# Nanobody swaps against a DUF1318 domain-containing protein from Marinobacter

Target: MSRFRKLALATSFTVMAVGAPMAQAQESAGKETLTEEDVAMIIVGAQQQLIRLSEQATEEYQDTLRADSPSMPAAWMMMKDGETVKRLNISGQADNMPAAAKIKMYRAAIKSIAQRGQINAAAILYTGRVNEQSSEQVMVIEHEHRLGVSSNKVIGYRLQDGKVSWAEPVTQEKPFEWFYDGSKEDS

Starting nanobody, numbered sequentially: QVQLVESGGGLVQAGGSLRLSCAASGFTSLIVEMAWYRQAPGKEREWVAAIRLVIRKTRYADSVKGRFTISRDNAKNTVYLQMNSLKPEDTAVYYCNVLTVDGSMYEYDYWGQGTQVTVSA

Structure prediction before any mutation:
């Protein structure tokens, strides 16, 4: 029927339905309106994909961190399967860009890719200082998920003998910019 | 199995209007997004409009904002794209897309077969 039909495997394995009320099953299967419980569950799932994306991106990015200089921005994408993470490679035009310009380039590229329906999420990683007067360094994970999570994670770090130690992340909300972004007054 | 059937495409003069419909059936998972995409000859498929049910907002691509309106009917199983002030640049195959999430949080995209929209100068 659909020419672009995914392999919609009946892989949602709900083998262990423990005498569940039939009304609950009816409410979740193709229901017209998401309940608040449905929304919360979906947001948690989107957050879990962002965590996986961020962990793999950080693992790859941390090798670029330096004690006394900023690291160049880099970007990663969560593919439509919700599992595969790929680094976004932009051809050599970007090799000598200033960091701020490279961040803007990644934002534009991610938006284009998201608008083509090719990814579930993306992240841009870059470094900076806590503020202009501070020598404390942070890594920023700027990320967005198609299902409605958009935030920055700001994570302090220190390097000692090539080993990175991480502080507790601080989450900052941001508006949706990449997935389906046309205007802030769309609804 | 979810099935998506688009209709309402055709040939129209610039400045005209069309209304696309997408009838969706066979849901076994939660619908979280209903959207329209389009693909012009020689170009990549691009997003046009979406109803994002998790954040309860509609969104539009900049190229169609103010001219196109996405909506859902009372049954919630049909999504529409009202296209006004059509331009030759809007010529494309338009695809309905539904995104679902199952109980294990796997995401499934479903696509219609597409309906041709041709806007003549």

Every structure and binding outcome here was computed, not measured.

## CDR2 and CDR3 around the target's Leu147

Step 1 made the nanobody swaps Ile55→Ser + Glu107→Tyr. Ile55 had packed on the target's Gly148 and Phe176, while Glu107 had hydrogen-bonded to its Asn120 and touched Leu147. The variant was predicted to bind less strongly than the starting baseline. No reliable pose emerged to show which swap was responsible.

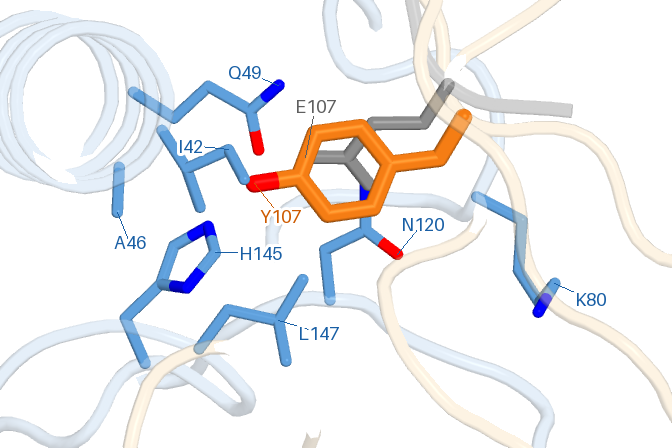
Glu107→Tyr near target Asn120, His145 and Leu147, with old side chains gray, new ones orange and target residues blue. Dashes in these pictures mark polar contacts in a single prediction; the discussion ignores those that don't recur across predictions.

Step 2 tried Arg52→Lys + Arg56→Tyr + Leu99→Val. On the target, Arg52 had engaged Tyr180 and the Arg146 backbone, Arg56 had paired with Glu36, and Leu99 had rested on Arg146 and Leu147. The modelled interface was plausibly less stable. Its pose was uncertain, though losing a salt bridge and shortening side chains could have contributed.

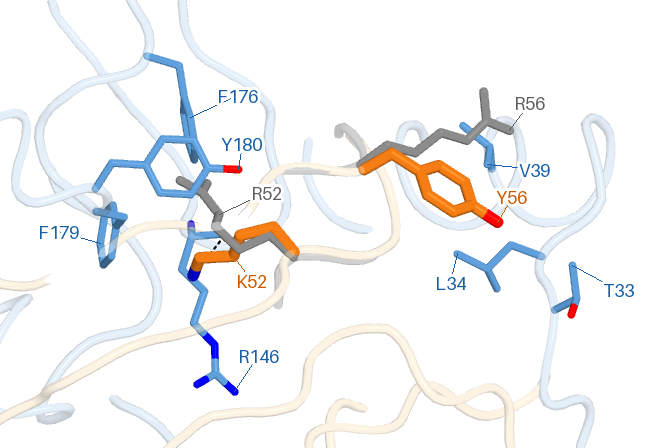
Arg52→Lys + Arg56→Tyr near target Arg146, Phe176 and Tyr180.

## Contacts with the target's Tyr180

Step 3 was Glu33→Gln + Met105→His. Glu33 had contacted the target's Tyr180 and formed a salt bridge with Arg146; Met105 had lain against its Ile42 and Gly45. The model indicated that the pair likely enhanced binding greatly, and it became the baseline. In a shifted pose, Gln33 kept Tyr180, and His105 hydrogen-bonded to the target's Met41 backbone. Binder Glu107 picked up the Arg146 salt bridge and a bond to target His145, so the gain may have come from the rearrangement as a whole.

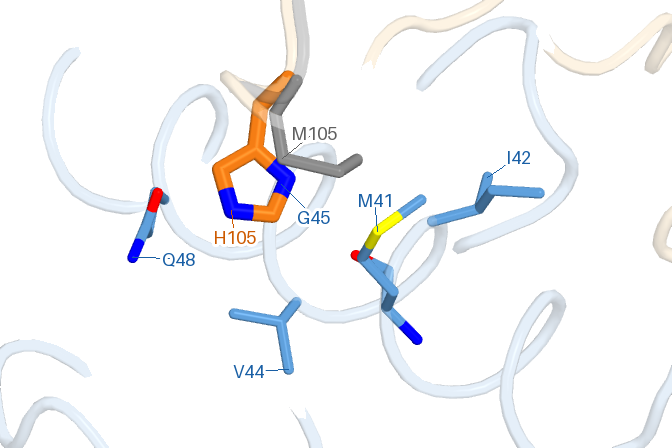
Met105→His beside target Met41, Ile42 and Gly45.

Step 4 combined Ala50→Trp + Glu107→Tyr. Ala50 had only grazed the target's Tyr180, while Glu107 had engaged its Gln49, His145, Arg146 and Leu147. Predicted affinity rose, and both swaps were kept. The pose moved again, with Trp50 packed on Tyr180. Tyr107 lay against the target's Asn120, His145 and Leu147 and bonded backbone to backbone with Lys80. Broader aromatic packing probably helped. Tyrosine had fared differently in step 1, but with another partner swap and baseline.

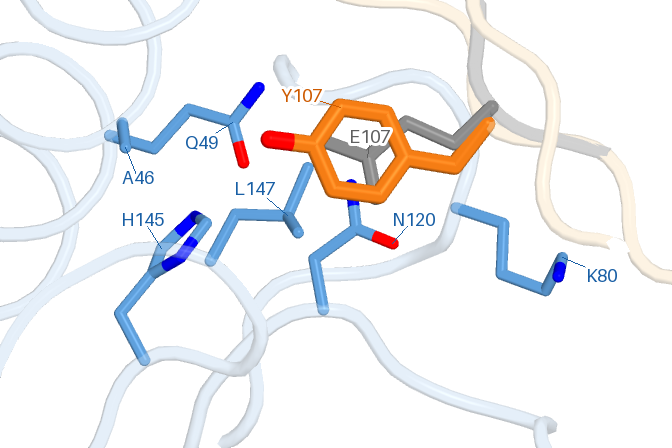
Glu107→Tyr near target Lys80, His145 and Leu147, with the old binder laid onto the new pose.

## CDR1 and the tip of CDR3

Step 5 introduced Gly26→Asp + Phe27→Thr, where the old residues had brushed the target's Ser28 through Lys31. Computed affinity was sharply reduced. Neither replacement held a steady contact. Such faint interactions hardly explained the drop; a change in CDR1's shape might have.

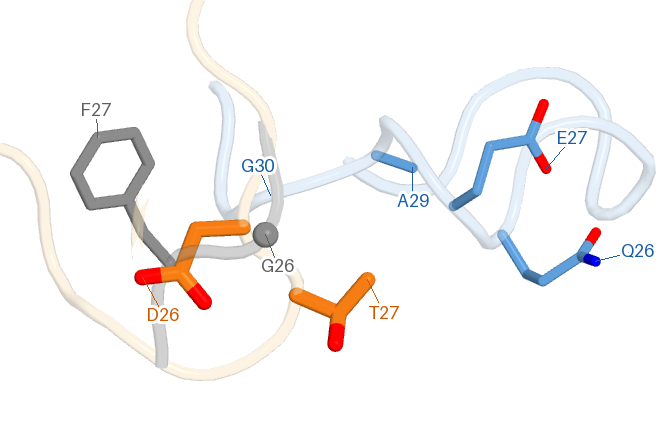
Gly26→Asp + Phe27→Thr near target Glu27, Ala29 and Gly30, with the old binder laid onto the new pose.

Step 6 made Ile31→Val + Asp102→Glu + Ser104→Gly. Ile31 had skimmed the target's Ala29 and Leu34, Asp102 had no lasting contact, and Ser104 had packed on target Met41. This variant was predicted to bind more strongly and became the baseline. Val31 and Gly104 touched the target only lightly, and Glu102 stayed free. The contacts offered no explanation, although glycine may have eased the loop's turn beside the target helix.

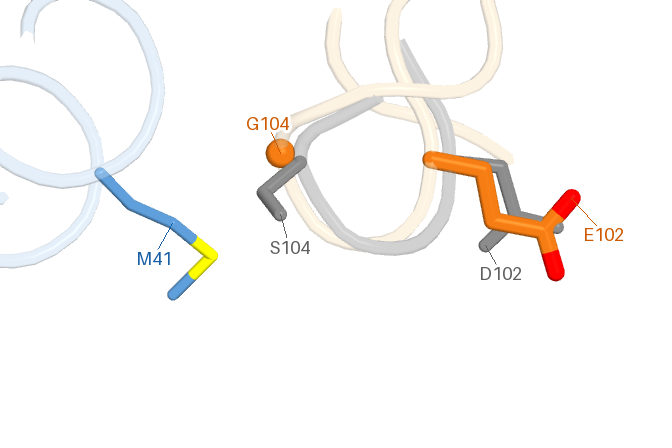
Asp102→Glu + Ser104→Gly near target Met41.

Step 7 tested Ser29→Thr + Val31→Ile. Both old residues had grazed the target's Lys31, and Val31 also its Leu34. The predicted interface was about as stable as before, and the baseline stayed. Thr29 made no steady contact and Ile31 just reached Leu34, suggesting that Val31 had mattered little in step 6.

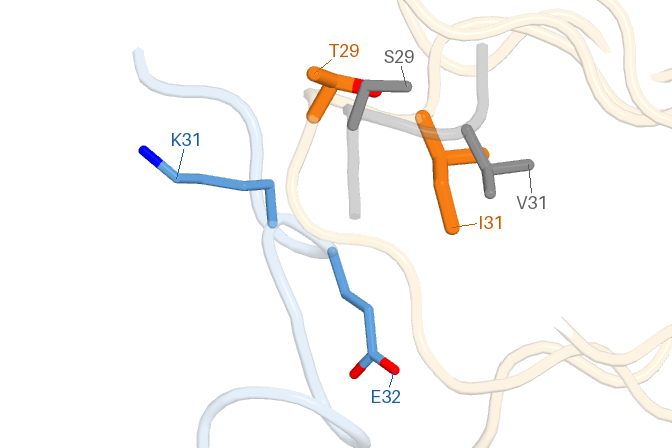
Ser29→Thr + Val31→Ile near target Lys31 and Glu32.

## Around the target's Arg146

Step 8 was Phe27→Tyr + Asp109→Gln. Phe27 had lightly touched the target's Lys31, whereas Asp109 had formed salt bridges with its Lys80 and Arg146. According to the model, binding was likely much diminished. No dependable pose formed. Removing the charge between those basic residues was a plausible cause.

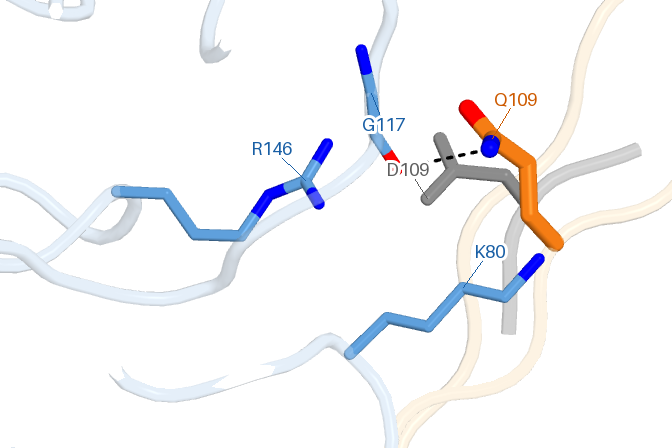
Asp109→Gln near target Lys80, Gly117 and Arg146.

Step 9 paired Asn97→Gly + Tyr108→Phe. Asn97 had hydrogen-bonded to the target's Arg146, and Tyr108 had brushed its Lys80. With these swaps, expected affinity fell steeply. The pose was unresolved, but glycine could not supply the side-chain bond and may have loosened the base of CDR3.

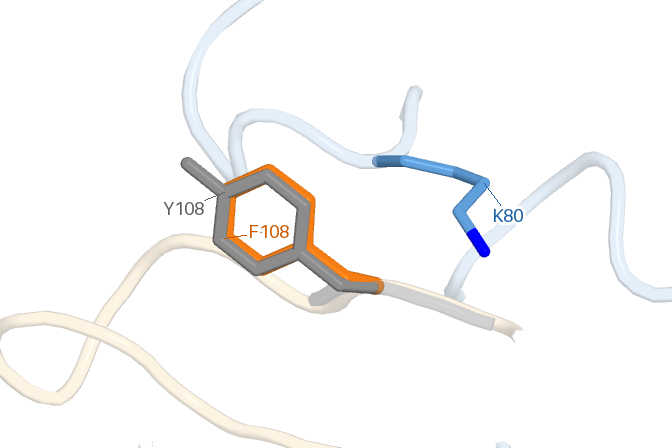
Tyr108→Phe near target Lys80, with the variant laid onto the earlier design's pose.

Step 10 tried Leu30→Arg + Arg52→Phe. Leu30 had packed on the target's Lys31, Leu34 and Asp38; Arg52 had hydrogen-bonded to its Tyr180 and Arg146 backbone. Predicted affinity was much reduced. Arg30 gained a salt bridge with Asp38, but Phe52 could only pack, on target Leu147 and Gly148, and binder Asn97 lost Arg146. The missing hydrogen bonds probably outweighed the new charge pair.

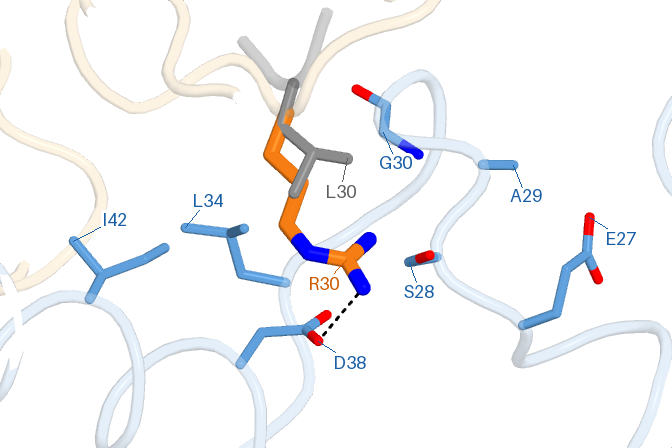
Leu30→Arg near target Leu34 and Asp38.

## CDR3 and the target's Lys80 and His145

Step 11 made Tyr106→Lys + Tyr107→Ile. Tyr106 had rested on the target's Asp81, and Tyr107 on its Asn120, His145 and Leu147. The variant was computed to bind far less strongly. Lys106 touched Asp81 without a salt bridge. Ile107 kept the backbone bond to target Lys80 but lost His145, perhaps for lack of reach, and binder Asn97 again released Arg146.

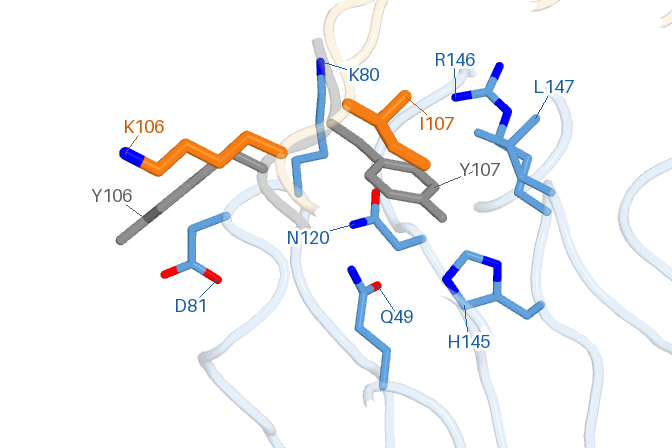
Tyr106→Lys + Tyr107→Ile near target Asp81, His145 and Leu147.

Step 12 introduced Gly104→Gln + Tyr107→Trp. Gly104 had skimmed the target's Met41, Ile42 and Gly45, while Tyr107 had occupied the His145 site. The modelled interface looked far less stable. Gln104 packed on Met41, and Trp107 added target Ala46 to its packing, yet the Lys80 backbone bond and the Asn97 bond to Arg146 both disappeared. Extra bulk may have displaced the loop.

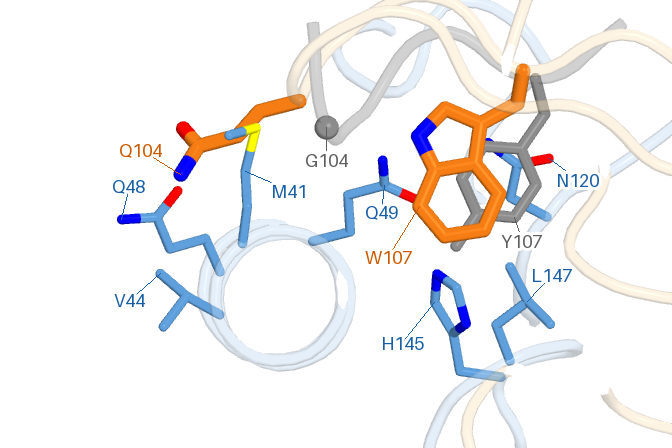
Gly104→Gln + Tyr107→Trp near target Met41, His145 and Leu147.

Step 13 combined Leu30→Glu + Asp109→Val. Leu30 had sat against the target's Leu34 and Asp38, and Asp109 had bridged its Lys80 and Arg146. The model pointed to greatly diminished binding and gave no trustworthy pose. Glu30 might have repelled Asp38, and valine, like glutamine earlier, could form no salt bridge.

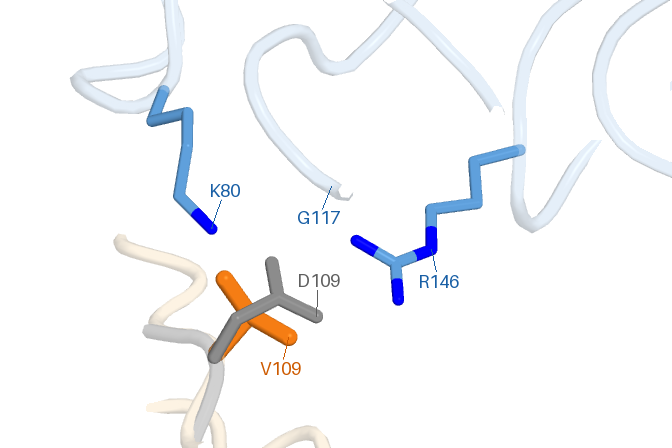
Asp109→Val near target Lys80 and Arg146, with the variant laid onto the earlier design's pose.

Step 14 was Leu99→Lys + Gly104→Asp + Tyr108→Val. Leu99 had packed on the target's Arg146 and Leu147; Gly104 and Tyr108 had grazed its Met41 and Lys80, respectively. Expected affinity dropped heavily. With no settled pose the cause stayed open, though lysine beside Arg146 would have put like charges together.

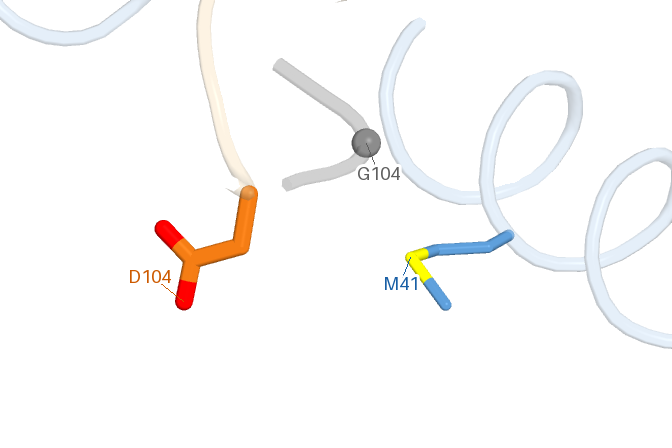
Gly104→Asp near target Met41, with the variant laid onto the earlier design's pose.

Step 15 tested Tyr107→Ile + Tyr108→Met. Both tyrosines had met the target's Lys80, Tyr107 through a backbone bond and Tyr108 only faintly. Predicted affinity was greatly reduced. Ile107 lost Lys80 and target His145, Met108 held no contact, and binder Asn97 lost Arg146. As in step 11, isoleucine seemed a poor substitute for the ring.

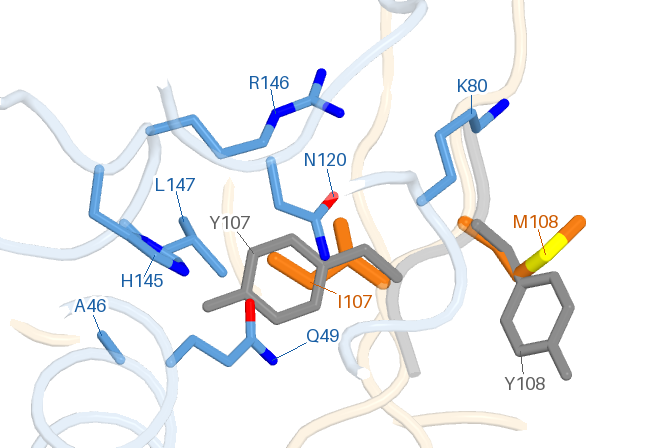
Tyr107→Ile + Tyr108→Met near target Lys80, His145 and Arg146.

Step 16 made Gly104→Glu + Tyr107→Arg, at the positions facing the target's Met41 and His145. The variant was predicted to bind far less strongly, and its pose could not be placed reliably. Glutamate may have crowded the helix, or arginine may have been unwelcome near target Lys80 and Arg146.

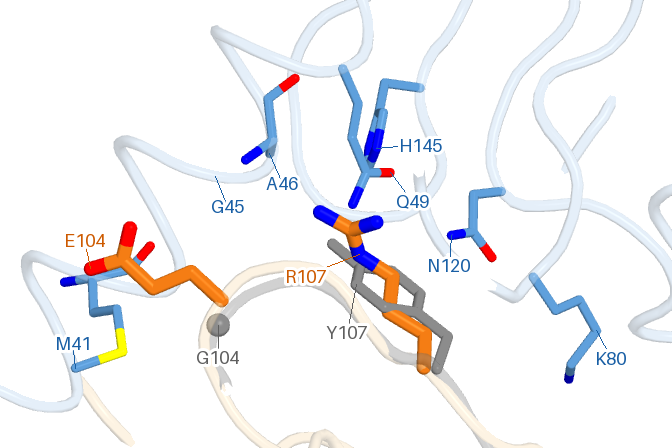
Gly104→Glu + Tyr107→Arg near target Met41, Lys80 and His145, with the variant laid onto the earlier design's pose.

## What the predictions favor

The best design came from step 6 and carried the swaps of steps 3, 4 and 6. It had a confidently modelled interface and was predicted to bind far better than the start.

Final nanobody: QVQLVESGGGLVQAGGSLRLSCAASGFTSLVVQMAWYRQAPGKEREWVAWIRLVIRKTRYADSVKGRFTISRDNAKNTVYLQMNSLKPEDTAVYYCNVLTVEGGHYYYDYWGQGTQVTVSA

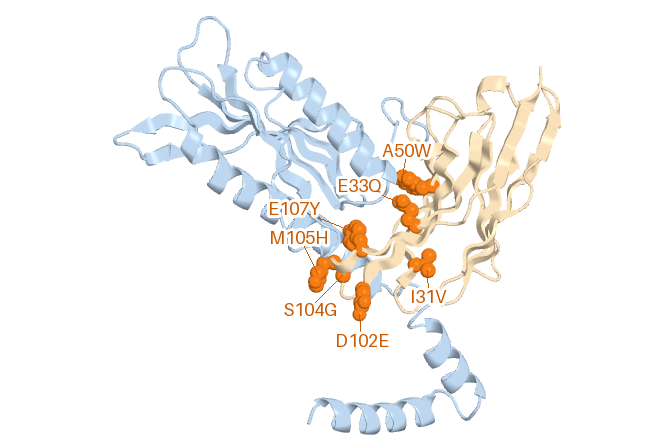
The final complex, with the target pale blue, the binder pale orange and side chains that differ from the start as orange spheres.

Since swaps always came in groups, the preferences at single positions are inferences. The predictions favor surrounding the target's Arg146 with an acid at binder position 109, which also pairs with target Lys80, and hydrogen-bonding side chains such as Asn97 and Arg52. They favor aromatic packing on the target's Tyr180 from binder Trp47 and Trp50, with Gln33 and Arg52 bonding to it.

Tyrosine appears to suit binder position 107, covering the target's Asn120, His145 and Leu147 while preserving the backbone bond to Lys80. Aliphatic side chains at binder positions 30, 32, 54 and 99 cover the target's Leu34, Ile42 and Leu147, and His105 sits along its helix at Gln49.

The predictions argue against neutralizing binder Asp109, charging Leu30 or Leu99, enlarging Gly104, replacing Tyr107, or disturbing Gly26 and Phe27. Above all, they disfavor gaining a local contact at the cost of the hydrogen bonds around the target's Arg146.